Researcher: What surface does this nanobody cover on its target, the chemotaxis protein CheX from an Omnitrophica bacterium?

Target sequence: MKSAHINPFLTACTDVFMEATSNVLERKEVTTERIETLRFPVTVFLGIAGPLWGQVFYCFEKDTARRTAGKMMGLATPPAELDELSLSAVAELGNIMTGRAIHEFEKMDLQLILTPPSVLLGDRIEYFFSIPTVNIHFTCPFGDIVASVGLVDTQLPPEAPIVVSKKLD

Starting nanobody: EVQLVESGGGLVQPGGSLRLSCVGSGRSLSIFTVGWYRQAPGQEPEFLARIRPAGSTEYADSVKGRFTISRDLAKSTVYLQMDYLKPEDTAVYYCNARSKFQPAEAWGQGTQVTVSS

Backbone model:
């Protein structure tokens, strides 16, 4: 994956986090590897479609997600639990970060759309994604956040699955 | 808390145009859904347009094609461009900021738009 596809996410994540929480999100490192397991208990997932195709994940520890949600909601203290409202806030954060990032691709005449965000809860969730990801490791006062971006700019979208086939004699 | 101030209202002739501004302070408008509403005397408030944090927009049928919502995040400002104005568009125009993760909405004080010969 090219750096031109990552820099919009790097900028969008840091800008949106400051706007949403009044806290600095700093890049610690960038790694590239296939991800076979989601190692964080809270993951916000979005799909991206268009001339670029793929997925993005935003991964949080539970306490990091709680404190981030609390700031988004304007609370003096973070919620005690990662409840539905807190999960909605964290999901919206991923949505805004992704929307801001793909806006930069529109400037390159790449019209992209994104799916609604989903939140995955659990430890060590296994999944399969054939496109290698670039993993941006961030830190903030609430803990670490990882943005994992897998985009392809030269491949066609996958064909629709063949749901039913009729046996021919 | 986010605080909102509308401006850009005034008197305009039928067929004319106005651009309303909604400036936010206290918190960034980029994380809120910002909408425009209007209320004429003796009527219920009417939704006109909204822009969501990720950038998508929605319009009421009554203004689709004539009104355009946009934003400048660097200036913490949301705009309503109003074209082909009619006397029926005469009202006080309000901006509103809301989110799915906060119970309270924020409203501006309103700006008067009068469409008259």
């Amino acid at each position: 994956m090219k750096s031109a596809h990552i820099n919009p996410f790097l900028t969008a994540c840091t800008d949106v986090f400051m706007e949403a929480t009044s806290n600095v999100l700093e890049r610690k490192e960038v790694t590239t590897e296939r991800i076979e397991t989601l190692r964080f208990p809270v993951t916000v997932f979005l799909g991206i479609a268009g001339p670029l195709w793929g997925q993005v994940f935003y991964c949080f520890e539970k306490d990091t997600a709680r404190r981030t949600a609390g700031k988004m909601m304007g609370l003096a203290t973070p919620p005690a639990e990662l409840d539905e409202l807190s999960l909605s806030a964290v999901a919206e954060l991923g949505n805004i970060m992704t929307g801001r990032a793909i806006h930069e691709f529109e400037k390159m005449d790449l019209q992209l759309i994104l799916t609604p965000p989903s939140v995955l809860l659990g430890d060590r969730i296994e999944y399969f994604f054939s496109i290698p990801t670039v993993n941006i490791h961030f830190t903030c006062p609430f803990g670490d956040i990882v943005a994992s971006v897998g985009l392809v700019d030269t491949q066609l979208p996958p064909e629709a699955p063949i749901v039913v086939s009729k046996k021919l004699d | 808390e986010v605080q909102l101030v509308e401006s850009g209202g005034g008197l305009v002739q039928p067929g004319g145009s106005l651009r309303l501004s909604c400036v936010g302070s206290g918190r960034s408008l980029s994380i809120f859904t910002v909408g425009w509403y209007r209320q004429a005397p003796g009527q219920e408030p009417e939704f006109l347009a909204r822009i969501r944090p990720a950038g998508s927009t929605e319009y009421a049928d009554s203004v689709k094609g004539r009104f355009t919502i946009s934003r400048d995040l660097a200036k913490s400002t949301v705009y309503l461009q109003m074209d082909y104005l009619k006397p029926e568009d005469t009202a006080v125009y309000y901006c509103n900021a809301r989110s799915k993760f906060q119970p309270a909405e924020a409203w501006g004080q309103g700006t008067q738009v009068t469409v008259s010969s």

Modeller: A mostly helical patch, where methionines, alanines and an isoleucine lie among charged residues. Every structure and binding effect here is inferred by computation, not observed. Numbering runs sequentially along each chain, not by an antibody scheme. Each mutant is built on the best design so far, the template.

Researcher: In the binder, CDR1 Ile31 rests on target Ala20 and Ile96, and CDR2 Ala54 on target Gly99. How does I31H with A54N fare against the template?

Modeller: It is predicted to fare far worse, with no reliable binding pose. Polar replacements may suit these nonpolar contacts poorly, though their effects cannot be separated.

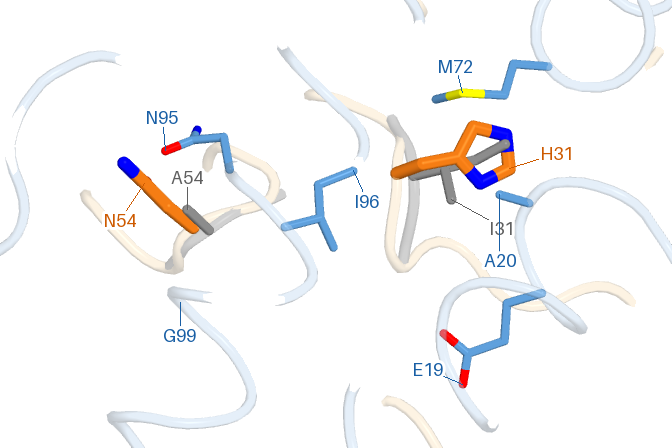
I31H and A54N laid onto the template's pose near target Ala20, Ile96 and Gly99, with old side chains gray, new ones orange and target residues blue. In every panel, a dashed line is a polar contact in that particular model; the discussion ignores those that don't recur across predictions.

Researcher: The binder's CDR2 Pro53 shares target Ile96 with binder Ile31. Does I31S with P53E leave affinity intact?

Modeller: No, predicted affinity drops sharply, and the binder's placement becomes uncertain. Serine offers less hydrophobic surface, while the new glutamate might be repelled by target Glu92.

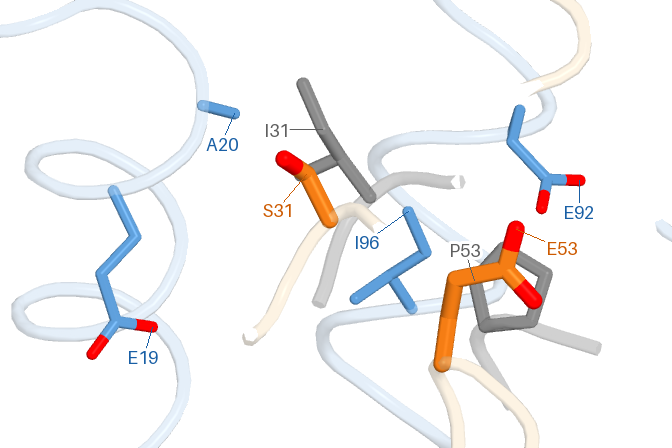
I31S and P53E with target Ala20, Glu92 and Ile96.

Researcher: Binder Ser30, in CDR1, hydrogen-bonds to target Glu19. Suppose S30D is introduced. What happens to binding?

Modeller: It is expected to weaken greatly. No dependable pose emerges, but a carboxylate beside target Glu19 plausibly turns a hydrogen bond into charge repulsion.

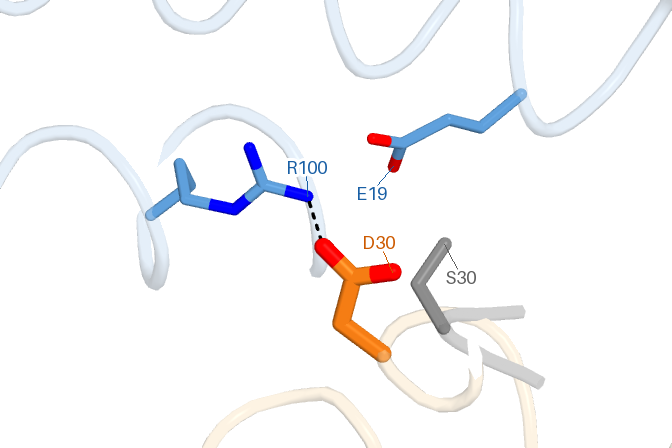
S30D with target Glu19 and Arg100.

Researcher: The binder's CDR1 Ser28 only grazes that same glutamate. Does S28N together with S30D weaken or strengthen the association?

Modeller: It weakens it severely in the prediction, again leaving the pose unresolved. S30D alone does comparable damage, so this says little about asparagine.

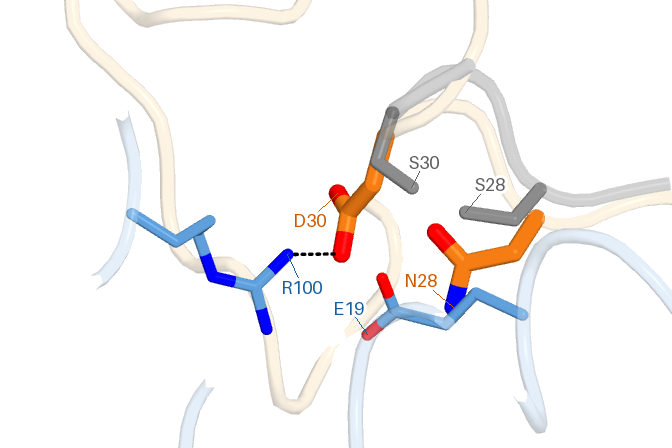
S28N and S30D with target Glu19 and Arg100.

Researcher: In CDR3, binder Gln102 hydrogen-bonds to the backbone of target Met72 and Met73 and lies against the latter. How does Q102Y fare?

Modeller: About equally, by computation, so glutamine stays. Tyrosine loses the hydrogen bonds but still touches target Met73, and the binder's framework Leu73 meets target Arg100. Packing may compensate for the lost bonds.

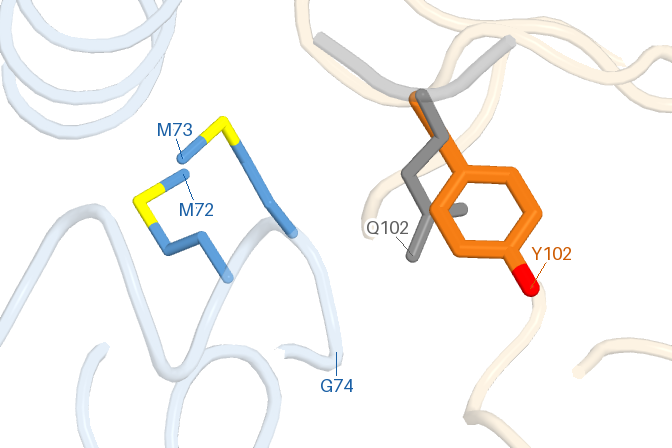
Q102Y with target Met72, Met73 and Gly74.

Researcher: The binder's CDR3 Phe101 nestles against target Met72, Met73, Ala89 and Glu92, and its Pro53 against target Ile96. Does P53F with F101V leave affinity intact?

Modeller: No, modelled affinity falls steeply, and no convincing complex forms. Valine may be too short to replace the ring, or phenylalanine too bulky for position 53, or both.

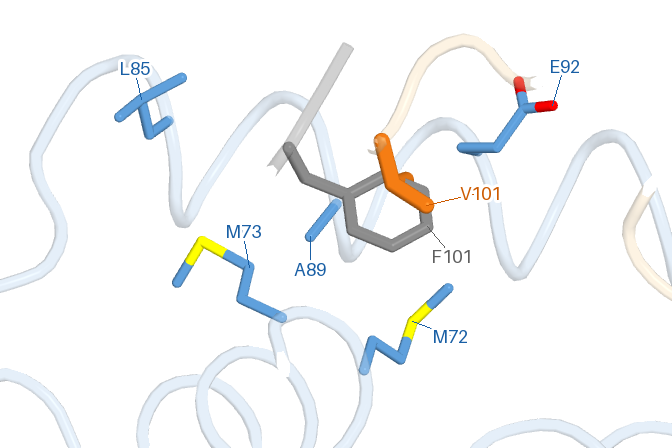
F101V with target Met72, Met73, Ala89 and Glu92.

Researcher: Suppose S30A removes the binder hydroxyl that bonds to target Glu19. What happens?

Modeller: Little change is predicted, and the template keeps serine. Alanine sits against target Glu19, while binder Arg27 loses its bond to the target's Met72 backbone. The hydroxyl seems dispensable, suggesting that aspartate's problem is its charge or size.

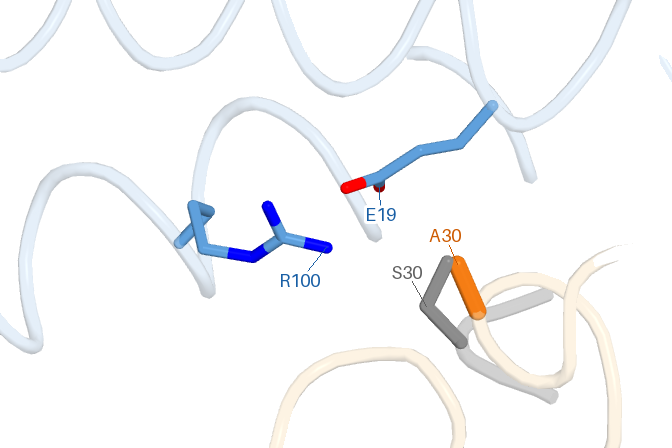
S30A with target Glu19 and Arg100.

Researcher: The binder's CDR1 Arg27 hydrogen-bonds to the backbone of target Ala20, Lys71 and Met72, and its Ser28 brushes target Glu19. Does R27Q with S28H weaken or strengthen the association?

Modeller: It strengthens the predicted association, and both replacements enter the template. Binder Gln27 keeps only the bond to target Met72, while His28 lies against target Glu19. The ring's fuller contact may help, as may removing a positive charge near target Lys71, but neither replacement can take sole credit.

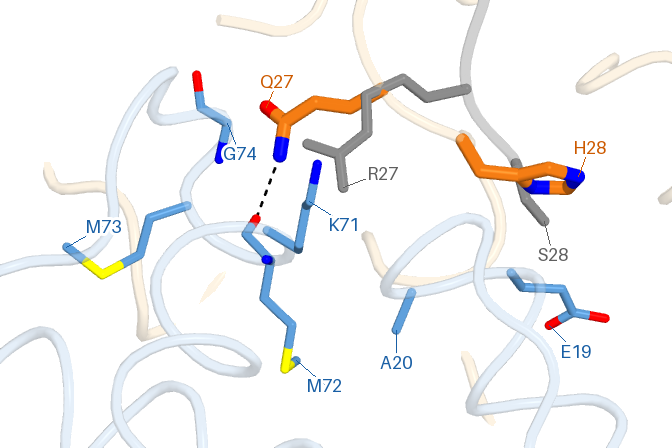
R27Q and S28H with target Glu19, Ala20, Lys71 and Met72.

Researcher: Binder Ile31 touches target Ala20 and Ile96, and binder Phe101 touches target Met72, Met73, Ala89 and Glu92. How does I31L with F101L fare?

Modeller: Worse, in the prediction. Binder Leu31 loses target Ile96, and binder Leu101 gains target Ser88 but loses Met73 and Glu92. Bonds from binder Gln27 and Gln102 to the backbone of target Met72 and Met73, respectively, also disappear. Shape apparently matters as well as hydrophobicity.

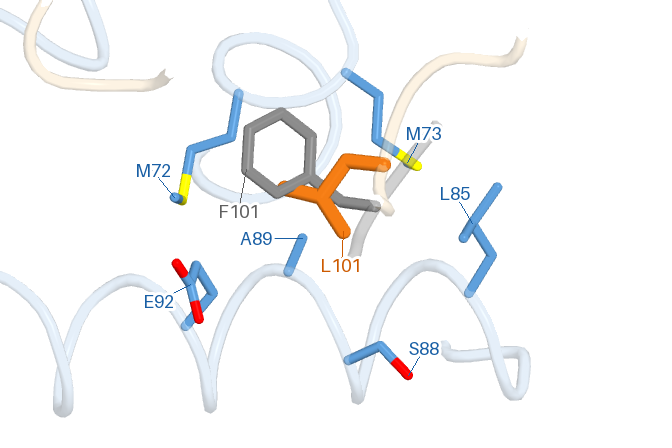
F101L with target Met72, Met73, Ser88, Ala89 and Glu92.

Researcher: Binder Ser30 bonds to target Glu19, while binder Pro53 touches target Ile96 and, in this template, bonds through its backbone to target Arg100. Does S30E with P53Y leave affinity intact?

Modeller: No, computed affinity drops a long way, without a trustworthy pose. Repulsion from target Glu19 and crowding at binder position 53 are both plausible.

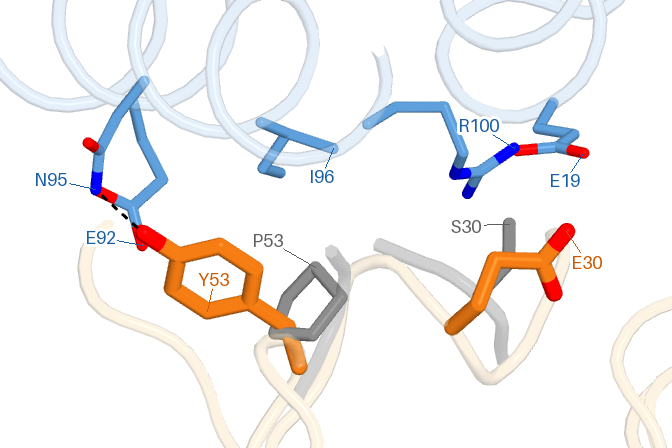
S30E and P53Y with target Glu19, Ile96 and Arg100.

Researcher: Suppose I31A accompanies P53Y, changing both binder residues that lean on target Ile96. What happens?

Modeller: Binding is expected to be much weaker, and the contacts cannot be assigned with confidence. Alanine may leave target Ala20 and Ile96 poorly covered, and tyrosine may not fit.

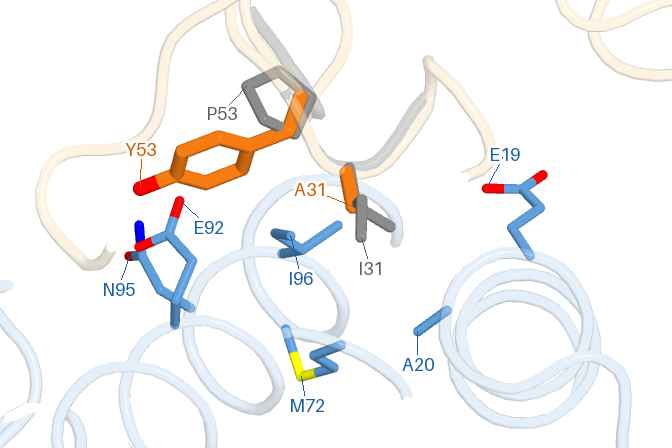
I31A and P53Y laid onto the template's pose near target Ala20, Glu92 and Ile96.

Researcher: Binder Ile31 covers target Ala20 and Ile96, and binder Ala54 covers target Gly99. Does I31R with A54G weaken or strengthen the association?

Modeller: It greatly weakens the modelled association, leaving no clear docking arrangement. Arginine would bring a long, charged side chain to a nonpolar spot, and glycine removes a contacting methyl group. Either could be responsible.

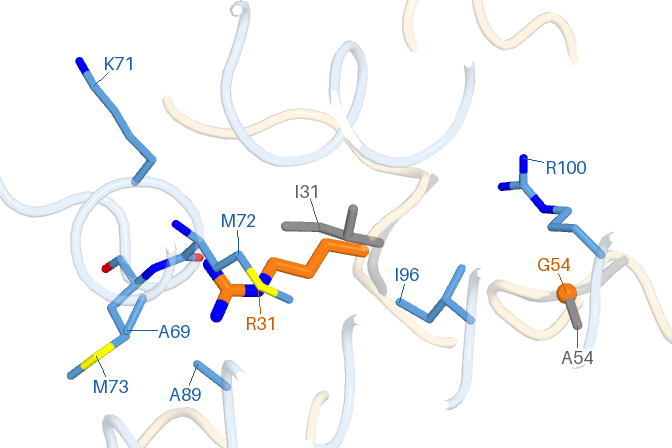
I31R and A54G laid onto the template's pose, with target Met72, Met73, Ile96 and Arg100.

Researcher: The binder's CDR3 Lys100 skims target Leu85, Ser88 and Glu92. How does K100M fare?

Modeller: It is predicted to fare about equally, so lysine remains. Methionine makes only glancing contact with target Leu85 and Ser88. The lysine's charge probably contributes little, despite target Glu92 nearby.

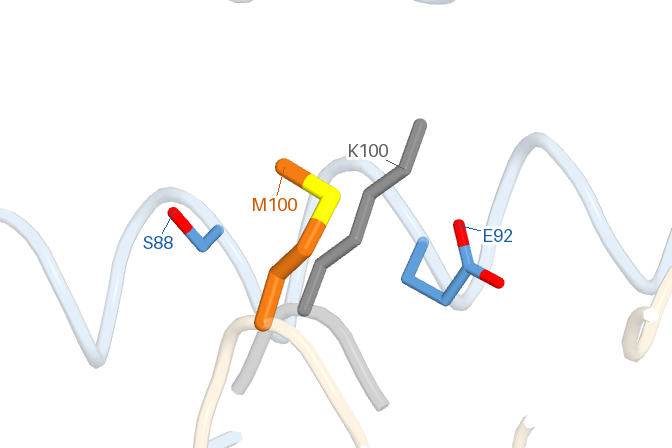
K100M with target Ser88 and Glu92.

Researcher: Binder Pro103, also in CDR3, rests on target Leu85. Does P103I leave affinity intact?

Modeller: Predicted affinity actually increases, and Ile103 joins the template. It touches the same target leucine, so the contacts alone do not explain the gain. A branched hydrophobic side chain may fit more snugly, or losing proline may relax the loop.

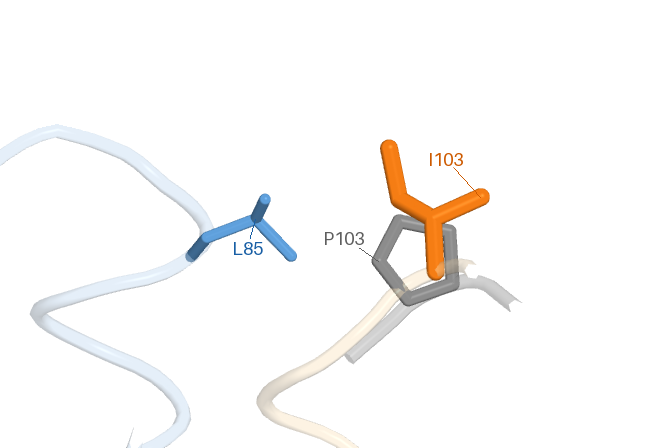
P103I with target Leu85.

Researcher: Suppose P53G removes the binder ring that lies on target Ile96. What happens?

Modeller: Binding is predicted to improve, and Gly53 is carried forward. Glycine hardly reaches target Glu92 and Ile96, but binder Ala54, Leu73 and Phe101 gain contacts with target Asn95, Arg100 and Ser88, respectively. A smaller, more flexible residue may let the binder settle better. That fits the poor showing of mutants with glutamate, phenylalanine or tyrosine here, though each carries another replacement.

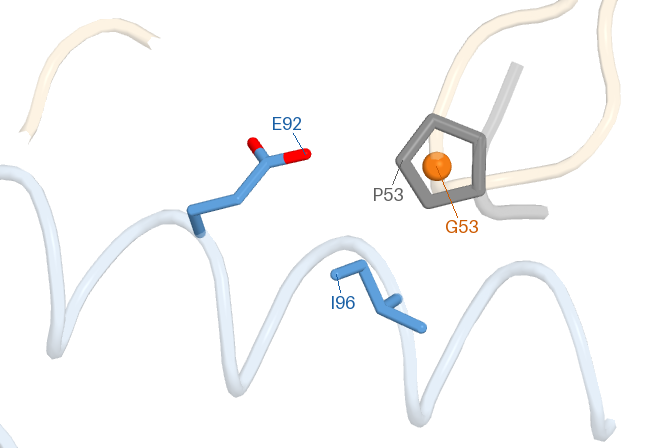
P53G with target Glu92 and Ile96.

Researcher: Binder His28 lies against target Glu19, and binder Gly53 just brushes target Glu92 and Ile96. Does H28S with G53P weaken or strengthen the association?

Modeller: It weakens it greatly in the prediction. Binder Ser28 still touches target Glu19, and Pro53 regains target Ile96 and a backbone bond to Arg100. Other contacts appear too, but binder Ala54 shifts from target Asn95 to Gly99, binder Leu73 leaves target Arg100, and binder Gln27 loses a bond that the template makes to target Lys71's backbone. These mixed changes do not readily explain so large a drop or show which reversal matters more.

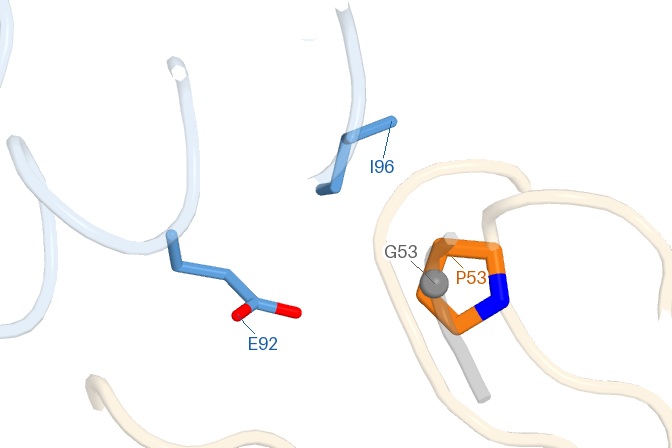
G53P with target Glu92 and Ile96.

Researcher: Binder Phe101 now touches target Met72, Met73, Ser88, Ala89 and Glu92. How does F101L alone fare?

Modeller: Far worse, by computation. Leucine loses target Met73 and Glu92. Binder Gln27 also loses its bonds to the backbone of target Lys71 and Met72, and binder Gln102 no longer nestles against target Met73. The broad aromatic ring probably both fills this site and holds neighbouring contacts in place.

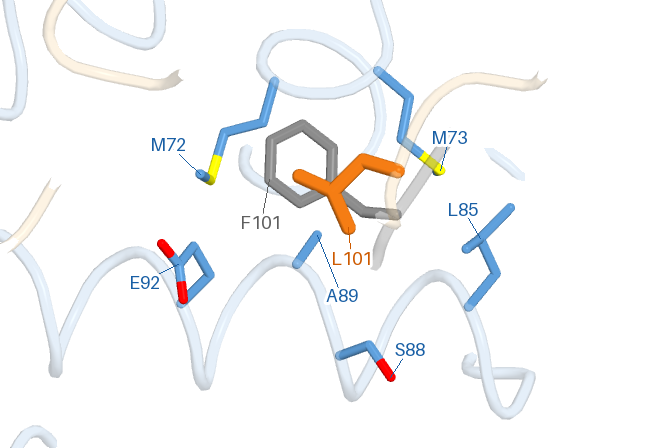
F101L with target Met72, Met73, Ser88, Ala89 and Glu92.

Researcher: Which design comes out best overall?

Modeller: The one carrying R27Q, S28H, P53G and P103I. It is predicted to bind far better than the starting nanobody, and its interface is modelled with confidence.

Final sequence: EVQLVESGGGLVQPGGSLRLSCVGSGQHLSIFTVGWYRQAPGQEPEFLARIRGAGSTEYADSVKGRFTISRDLAKSTVYLQMDYLKPEDTAVYYCNARSKFQIAEAWGQGTQVTVSS

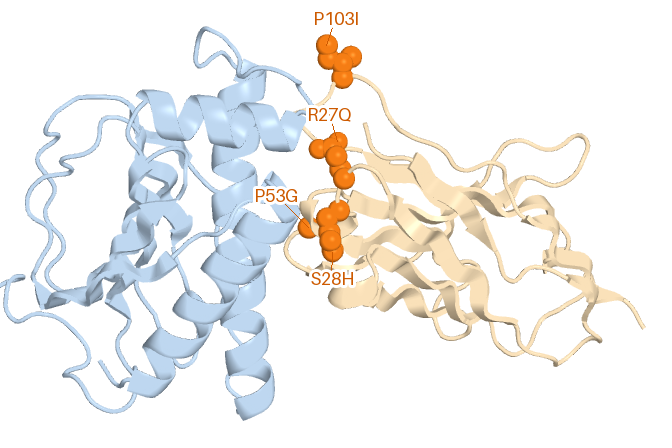
The whole final complex, with the target pale blue, the binder pale orange and side chains that differ from the start as orange spheres.

Researcher: What does this target want from a binder?

Modeller: The predictions favor a well-shaped hydrophobic centre. In the binder, that means aromatic Phe101 against target Met72, Met73 and Ala89, and branched Ile103 against target Leu85. They also favor keeping binder Ile31 on target Ala20, Met72 and Ile96, although it is only ever changed alongside another residue. In CDR2 they favor glycine at 53, with the binder's small Ala54 against target Asn95.

Around that centre, binder Gln27 and His28 are favored as a pair, the first bonding to the backbone of target Lys71 and Met72 and the second resting on target Glu19. There is some latitude elsewhere, since alanine at binder position 30, methionine at 100 and tyrosine at 102 each leave predicted binding about the same.

The clearest things to avoid in the binder are aspartate at 30, beside target Glu19, and leucine in place of the ring at 101. On the weaker evidence of paired replacements, the predictions also disfavor glutamate at 30, valine at 101, small, polar or charged residues at 31, and bulky or acidic ones at 53.